# Designing a minibinder against a winged helix-turn-helix regulator

A tyrosine sits in a loop of our target, with a phenylalanine beside it and several arginines nearby. The protein is a winged helix-turn-helix transcriptional regulator from Pyramidobacter porci, and the binder is a helical minibinder of 90 residues. All structures and binding outcomes here come from a prediction model, and none has been measured.

Target sequence: MEHLVLFKALADGTRLKIVRLLLEHRRCVRALARELELSEAAVSQHLKVLREADIVIGQRRGYFMHYDVDRRTLQDLARGIGDLGAVGRACPPDERSCPNAGARCRSDFSTDDGRETKEERQ

Starting binder: SVLQRLKSLIKNNKDEAEDIHEEVERMGLSLASQIRVFHNTLATRNGVSPKERKEQYSAMMSLFKKMKAENPGEKDLSLSDLLGFIVKQQ

Co-folded model of the target and the binder:
Amino acid sequence: MEHLVLFKALADGTRLKIVRLLLEHRRCVRALARELELSEAAVSQHLKVLREADIVIGQRRGYFMHYDVDRRTLQDLARGIGDLGAVGRACPPDERSCPNAGARCRSDFSTDDGRETKEERQ
Amino acid sequence: SVLQRLKSLIKNNKDEAEDIHEEVERMGLSLASQIRVFHNTLATRNGVSPKERKEQYSAMMSLFKKMKAENPGEKDLSLSDLLGFIVKQQ
């Protein structure tokens, strides 16, 4: 799943409200339009964006169309955000607290001094 | 026929039927109870006489049983499925 599409789909106040309402229970377009005080056409356009991002699922079964949230999509996004926050912090194994010490980093060492380097070890 | 009058009630009042359906789904009722509440509400609001409501409800329950028989093993049939089934009947 491409996270940029998900961020773009959720970067709208109305679409966030739609997602919150659908997390309470599934709803049809008329119900969403009433609760948001929007036209059905406007809600349908927002739902299209959410559906194309796989955040919302249309349940086209029976006489009425209803929408619901795919919670797995939201959970995957949350994991991706958490992973992003962890990037870039590996310290060499022998440095227990490396808060980005000074102005240098990785791979390896380069260290402070220069030279050499290269310790693979590790 | 009773079937045609039931179909007309649903089709001619689709927006209201959808609103009632949304309310009924939030009540946490069994499907059988949802059918009863849905039909009684829609029919009463549209001036259907008590005698006609009883006939239509009986027809609706017969169609529910028919729908279940035609979809053996389907455990999650909904009120929306039943309404779709009803409007397709000859």
């Amino acid at each position: 799943m491409e996270h940029l599409v998900l961020f773009k789909a959720l970067a709208d106040g109305t679409r966030l409200k739609i997602v919150r309402l659908l997390l309470e229970h599934r709803r049809c377009v008329r119900a969403l339009a009433r609760e948001l005080e929007l036209s059905e056409a406007a809600v349908s356009q927002h739902l299209k964006v959410l559906r194309e991002a796989d955040i919302v699922i249309g349940q086209r079964r029976g006489y009425f169309m209803h929408y619901d949230v795919d919670r797995r999509t939201l959970q995957d996004l949350a994991r991706g955000i958490g992973d992003l926050g962890a990037v870039g912090r590996a310290c060499p194994p022998d440095e227990r607290s490396c808060p980005n010490a000074g102005a240098r980093c990785r791979s390896d060492f380069s260290t402070d001094d220069g030279r050499e380097t290269k310790e693979e070890r590790q | 026929s009773v079937l045609q009058r039931l179909k007309s009630l649903i089709k001619n009042n689709k927006d209201e039927a959808e609103d009632i359906h949304e309310e009924v789904e939030r009540m946490g009722l069994s499907l059988a109870s949802q059918i009863r509440v849905f039909h009684n509400t829609l029919a009463t609001r549209n001036g259907v006489s008590p005698k006609e409501r009883k006939e239509q409800y009986s027809a609706m329950m017969s169609l529910f049983k028919k729908m279940k028989a035609e979809n053996p093993g389907e455990k999650d049939l909904s009120l929306s499925d039943l309404l779709g089934f009803i409007v397709k009947q000859q």

The tyrosine is target Y63, in a loop that includes R61, G62 and F64. Binder helix 5 lies against this loop, while binder helix 2 runs past F64 and reaches target R30 and R34, which sit in a helix. Mutations are always in the binder, and each variant is compared with its parent, the best design so far.

## Salt bridges to the arginines

D19Q alters an aspartate in helix 2 that forms salt bridges with target R30 and R34. By the score, this variant is far inferior to the parent, and the model cannot place it on the target with confidence. Glutamine can form hydrogen bonds but has no charge, so the likely cost is the lost attraction to both arginines.

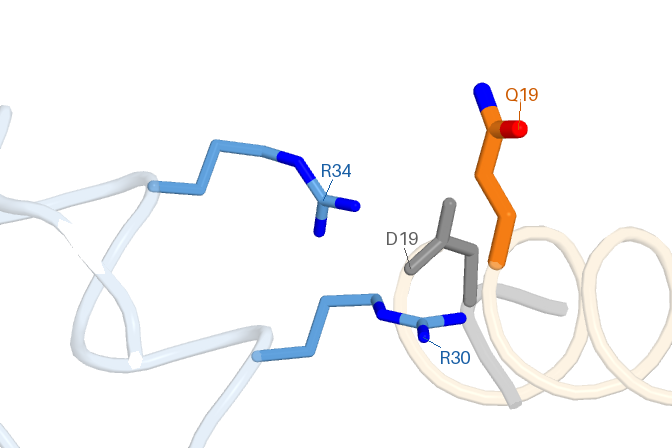
D19Q beside target R30 and R34, with the old side chain in gray, the new one in orange and target residues in blue. Here and below, any dashes link polar atoms that lie close in one sampled model; the description keeps to bonds found in a majority of the models.

E74N changes a loop glutamate that pairs with target R61. The two designs are about level by the score, and the parent stays. N74 has no lasting contact with the target, while binder S80 gains a hydrogen bond to the R61 backbone. The salt bridge seems dispensable, perhaps because binder D81 also pairs with R61.

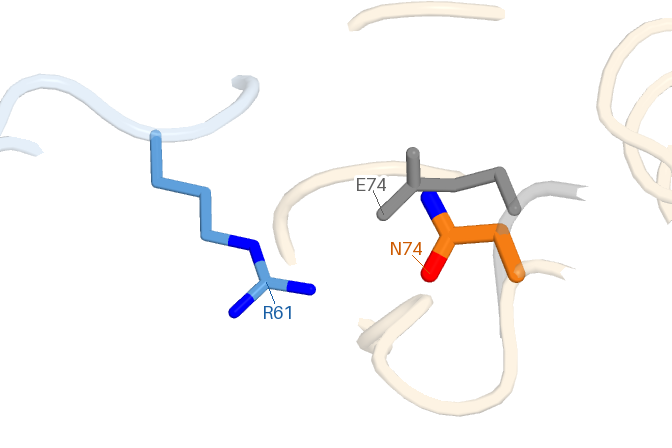
E74N shown with target R61.

## The aromatic loop and the face of helix 2

S80D falls in helix 5, where the serine shares a backbone-to-backbone hydrogen bond with target Y63 and also bonds to the backbone of Y63 and F64. The variant is far superior by the score and becomes the parent.

D80 keeps those bonds and adds packing against G62 and F64. Elsewhere, binder D76 gains a backbone hydrogen bond to target R61, binder D81 stops packing on R61, and binder K14 comes near the like-charged target R60. A carboxylate is a good acceptor for backbone NH groups, so aspartate probably anchors this loop better than serine, with a charge that suits the basic surroundings.

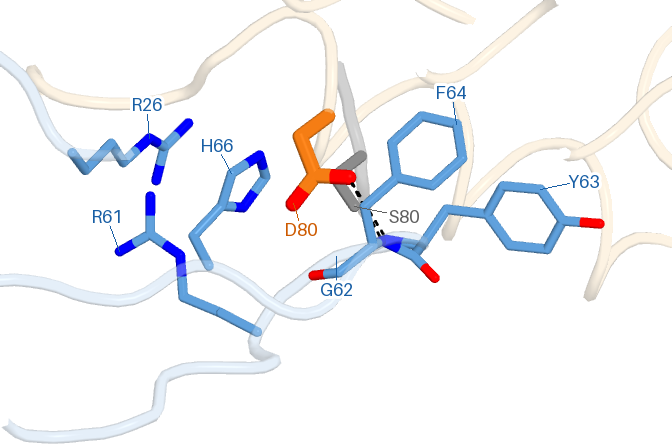
S80D among target R61, G62, Y63, F64 and H66.

Now take D15H/H21M/E22W/V87P. In the parent, D15 packs and forms a salt bridge with target R30, H21 lies on F64, E22 touches C28 and A31 and bonds to the C28 backbone, and V87 rests on Y63. The combination proves far inferior by the score.

H15 still touches R30 but without a salt bridge, M21 stays on F64, W22 lies against R27 and A31, and P87 loses steady contact. Binder E18 also stops packing on R30, and binder L83 on F64. The missing charge and a proline in a helix are both plausible causes, but we cannot separate the four mutations.

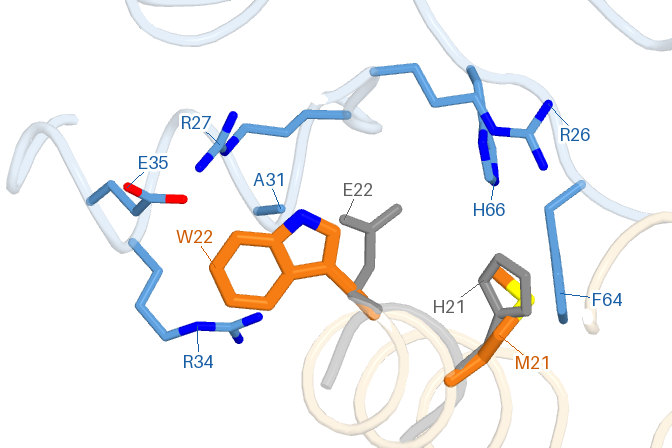
E22W and H21M with target R27, A31, F64 and H66.

H21F changes only the histidine that lies on target F64. The score puts this variant far below the parent. F21 packs on both F64 and H66, so the contacts do not explain the loss. The position may need histidine's smaller, more polar ring.

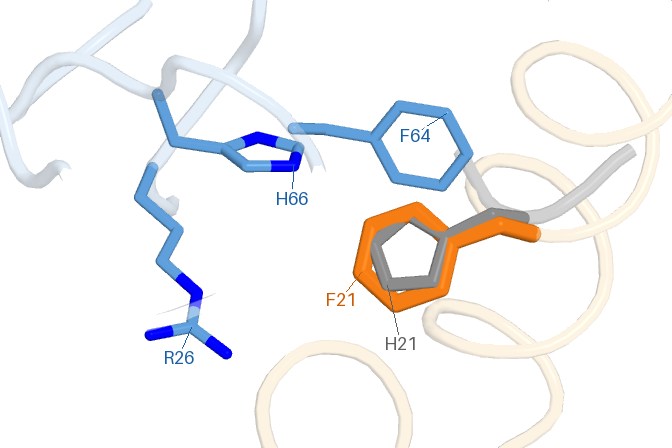
H21F next to target R26, F64 and H66.

K14D/A17S/E22L/E25K stays within helix 2. K14 packs on target Y63 and F64 close to R60, A17 grazes F64, E22 meets C28 and A31, and E25 pairs with target R26. The result is far inferior by the score.

D14 packs on and hydrogen bonds to Y63 but leaves F64, which S17 still only grazes. L22 lies on C28 and R30 without the backbone bond, and K25 finds no steady partner. Reversing the charge that faces target R26 may contribute, as may thinner cover on F64, though neither is tested alone.

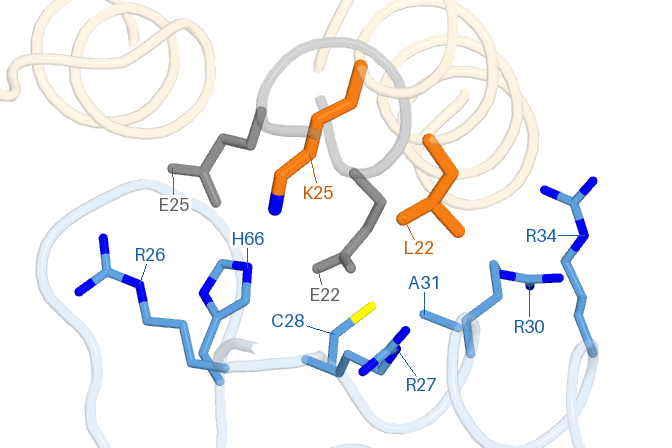
E22L and E25K with target R26, C28, R30 and A31.

E18N/E22A/D81W/V87D spans helices 2 and 5. E18 packs on target C28, R30 and F64 and pairs with R30, E22 meets C28 and A31, D81 pairs with R61, and V87 rests on Y63. This variant is inferior by a wide margin, and no reliable binding arrangement emerges. It removes two salt-bridging groups and puts a charge where valine met an aromatic ring, any of which could matter.

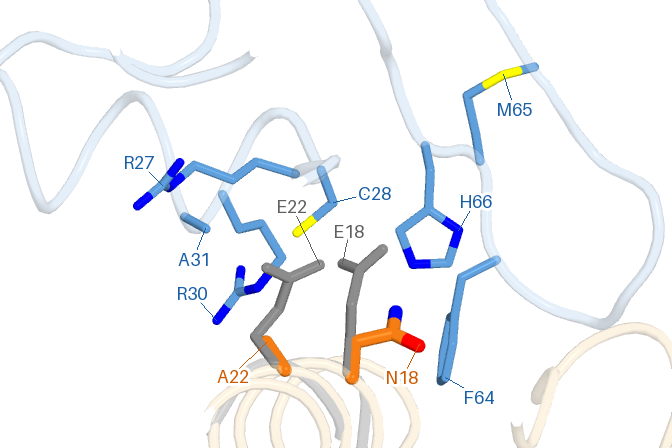
E18N and E22A, overlaid on the parent's pose, with target C28, R30, A31 and F64.

E18Y replaces just the glutamate that bridges to target R30 and packs on C28, R30 and F64. By the score it is much inferior. Y18 packs on C28, A31 and F64 but no longer engages R30. Binder D19 also loses its bridge to R30 and binder E22 its bond to the C28 backbone, although binder D81 regains packing on R61. The bulky, neutral ring appears to upset the acidic cluster around R30.

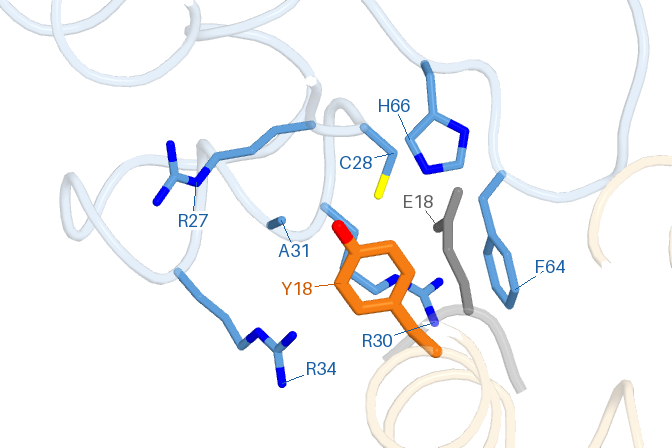
E18Y among target C28, R30, A31 and F64.

## The rim of the interface

In K11Q/E22S/E25D/E74Y, the old K11 only brushes target Y63, E22 bonds to the C28 backbone and packs on C28 and A31, E25 pairs with target R26, and E74 pairs with R61. This variant is superior by the score, and all four mutations pass into the new parent.

Q11 remains marginal, S22 only skims C28 and A31, and Y74 has no steady contact. D25 keeps the bridge to target R26 and adds packing and a backbone hydrogen bond with target H25, while binder D76 gains a salt bridge to R61. The shorter acid may fit this edge better, but no single mutation can be credited. We do learn that the glutamates at 22 and 74 are replaceable in this setting.

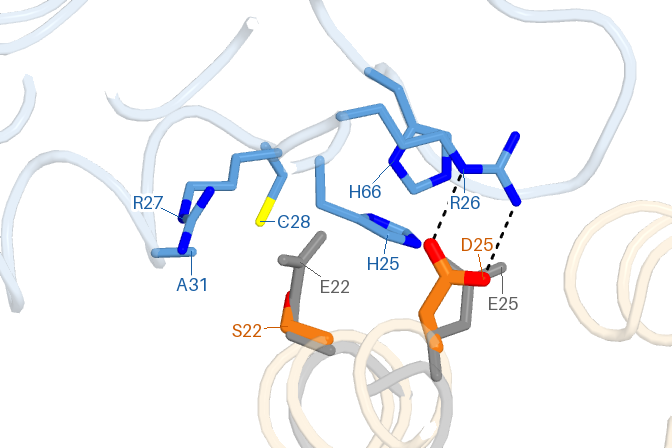
E22S and E25D with target H25, R26, C28 and A31.

S78K alters a loop serine that lies just within reach of target R26. It comes out inferior by the score. K78 brushes target R26 and R61. Binder D80 gains packing on Y63 but loses a hydrogen bond it makes to H66 in the parent, and binder L83 comes off Y63. A positive charge near two arginines may nudge the neighboring helix out of place.

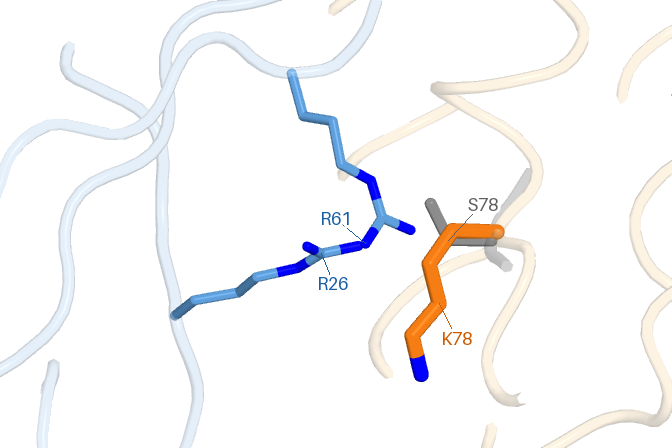
S78K with target R26 and R61.

## Packing along helices 5 and 2

L83H changes a helix 5 leucine that rests on target Y63. The variant is far inferior by the score, and its position on the target is uncertain. A rigid, polar imidazole is probably a poor substitute for an aliphatic side chain against the tyrosine ring.

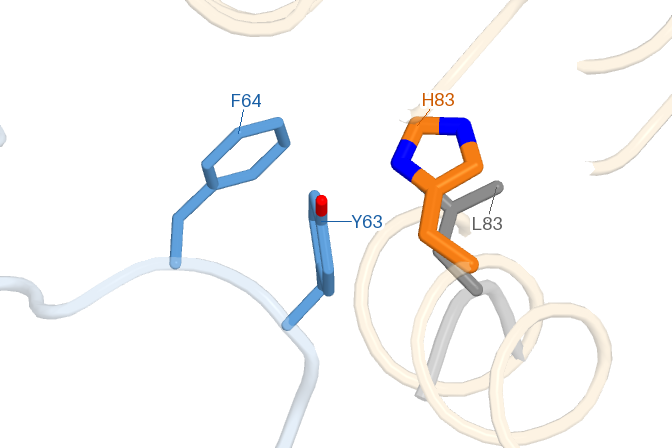
L83H beside target Y63 and F64.

D19L returns to the aspartate that bridges target R30 and R34. The score rates this variant inferior. L19 packs on R30, A31 and R34, and binder D80 gains a bond to the G62 backbone. Both leucine and glutamine give up the charge and both lose ground, which suggests that the salt bridges matter. Leucine's packing may explain why its setback is the smaller one.

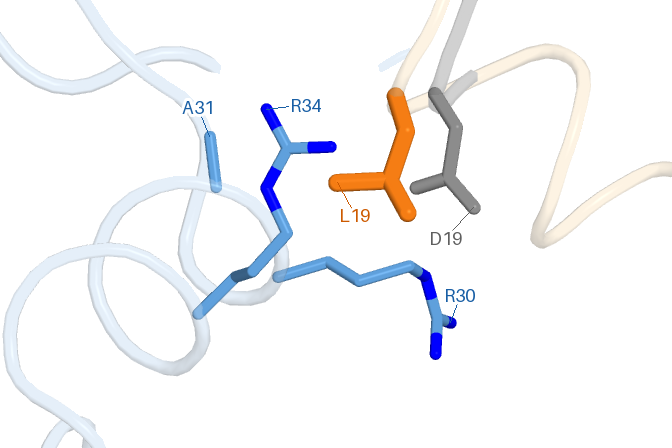
D19L with target R30, A31 and R34.

G84N adds a side chain where helix 5 makes only glancing contact with target G62 and Y63. By the score, the variant is greatly inferior. N84 packs on both residues, so added contact is again no guarantee of improvement. Glycine may be what lets the helix sit close to this loop.

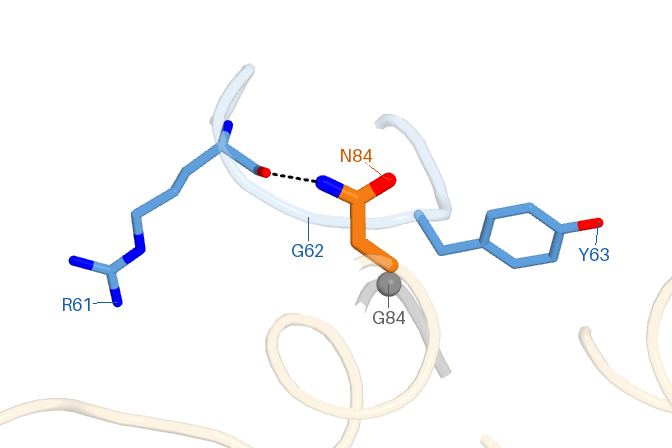
G84N against target R61, G62 and Y63.

A17G/R26E/S78F/V87P alters two light contacts, A17 with target F64 and S78 with target R26. It also replaces binder R26, which packs on target H25 and the like-charged R27, and V87, which rests on Y63. The outcome is far inferior by the score, with no trustworthy placement of the binder. Glutamate might be expected to suit R27, but glycine and proline both tend to destabilize helices, and the individual effects remain unknown.

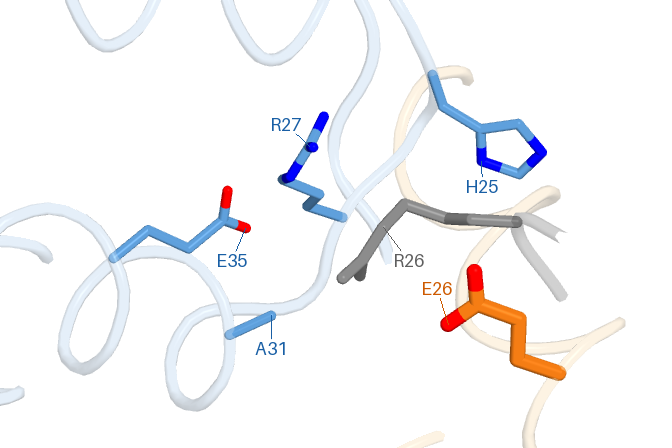
Binder R26E, overlaid on the parent's pose, with target H25, R27, A31 and E35.

## The end of helix 2

H21Y puts tyrosine in place of the histidine on target F64. This variant is far inferior to the parent by the score. Y21 packs on C28, F64 and H66 and hydrogen bonds to H66. Along the helix, binder S22 gains packing on R30 and A31, and binder D15 trades packing on R30 for a backbone bond. Binder E18 loses C28, and binder D25 loses its backbone bond to H25. Since phenylalanine also fares badly, a six-membered ring may be too large here.

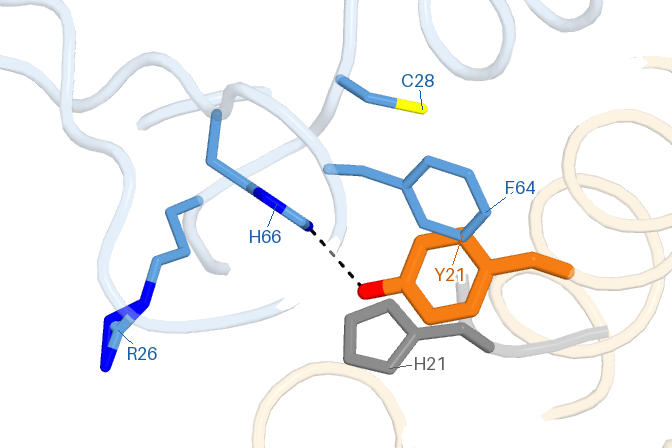
H21Y with target C28, F64 and H66.

D25L replaces the aspartate that pairs with target R26 and both packs on and bonds to target H25. The score finds it far inferior, and the model settles on no dependable complex. Leucine cannot form the salt bridge, so this result, like the variant containing E25K, is consistent with a need for an acid here.

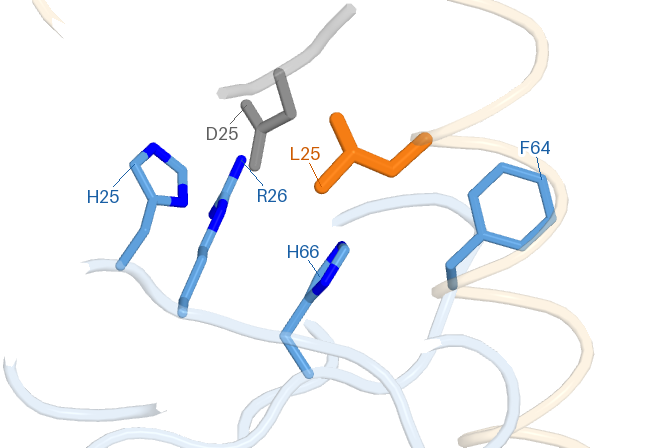
D25L, overlaid on the parent's pose, with target H25 and R26.

## The complex as a whole

The best design carries K11Q/E22S/E25D/E74Y/S80D. It is far superior to the starting binder by the score, and its interface is predicted with confidence.

Final binder: SVLQRLKSLIQNNKDEAEDIHSEVDRMGLSLASQIRVFHNTLATRNGVSPKERKEQYSAMMSLFKKMKAENPGYKDLSLDDLLGFIVKQQ

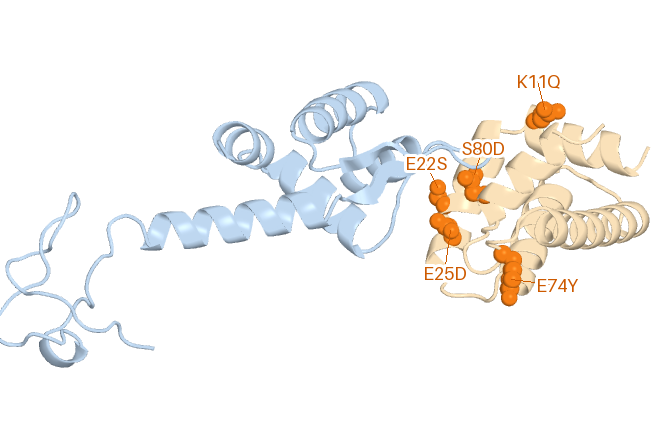
The final complex, with the target in pale blue, the binder in pale orange and side chains that differ from the start as orange spheres.

## What this target wants

The predictions favor a binder that grips the backbone of the aromatic loop and meets the surrounding arginines with acids. Aspartate at binder position 80, bonded to target Y63, F64 and H66, is the clearest single gain. Binder E18 and D19 supply negative charge to the R30 and R34 patch, and D25 does so for target R26. Binder D15 adds a bridge to R30, and D76 and D81 pair with R61, though none of these three is tested alone.

Around the aromatic pair, the predictions favor modest side chains: leucine at 83 against Y63, glycine at 84 and histidine at 21 against F64. Binder I10, K14 and V87 complete this packing, while positions 11, 22 and 74 appear more tolerant.

The changes to avoid are neutral replacements at 18, 19 or 25, larger rings at 21, histidine at 83, added bulk at 84 and lysine at 78. Proline in helix 5 is also suspect, although it appears only alongside other mutations. On this surface, extra contacts alone do not imply stronger predicted binding.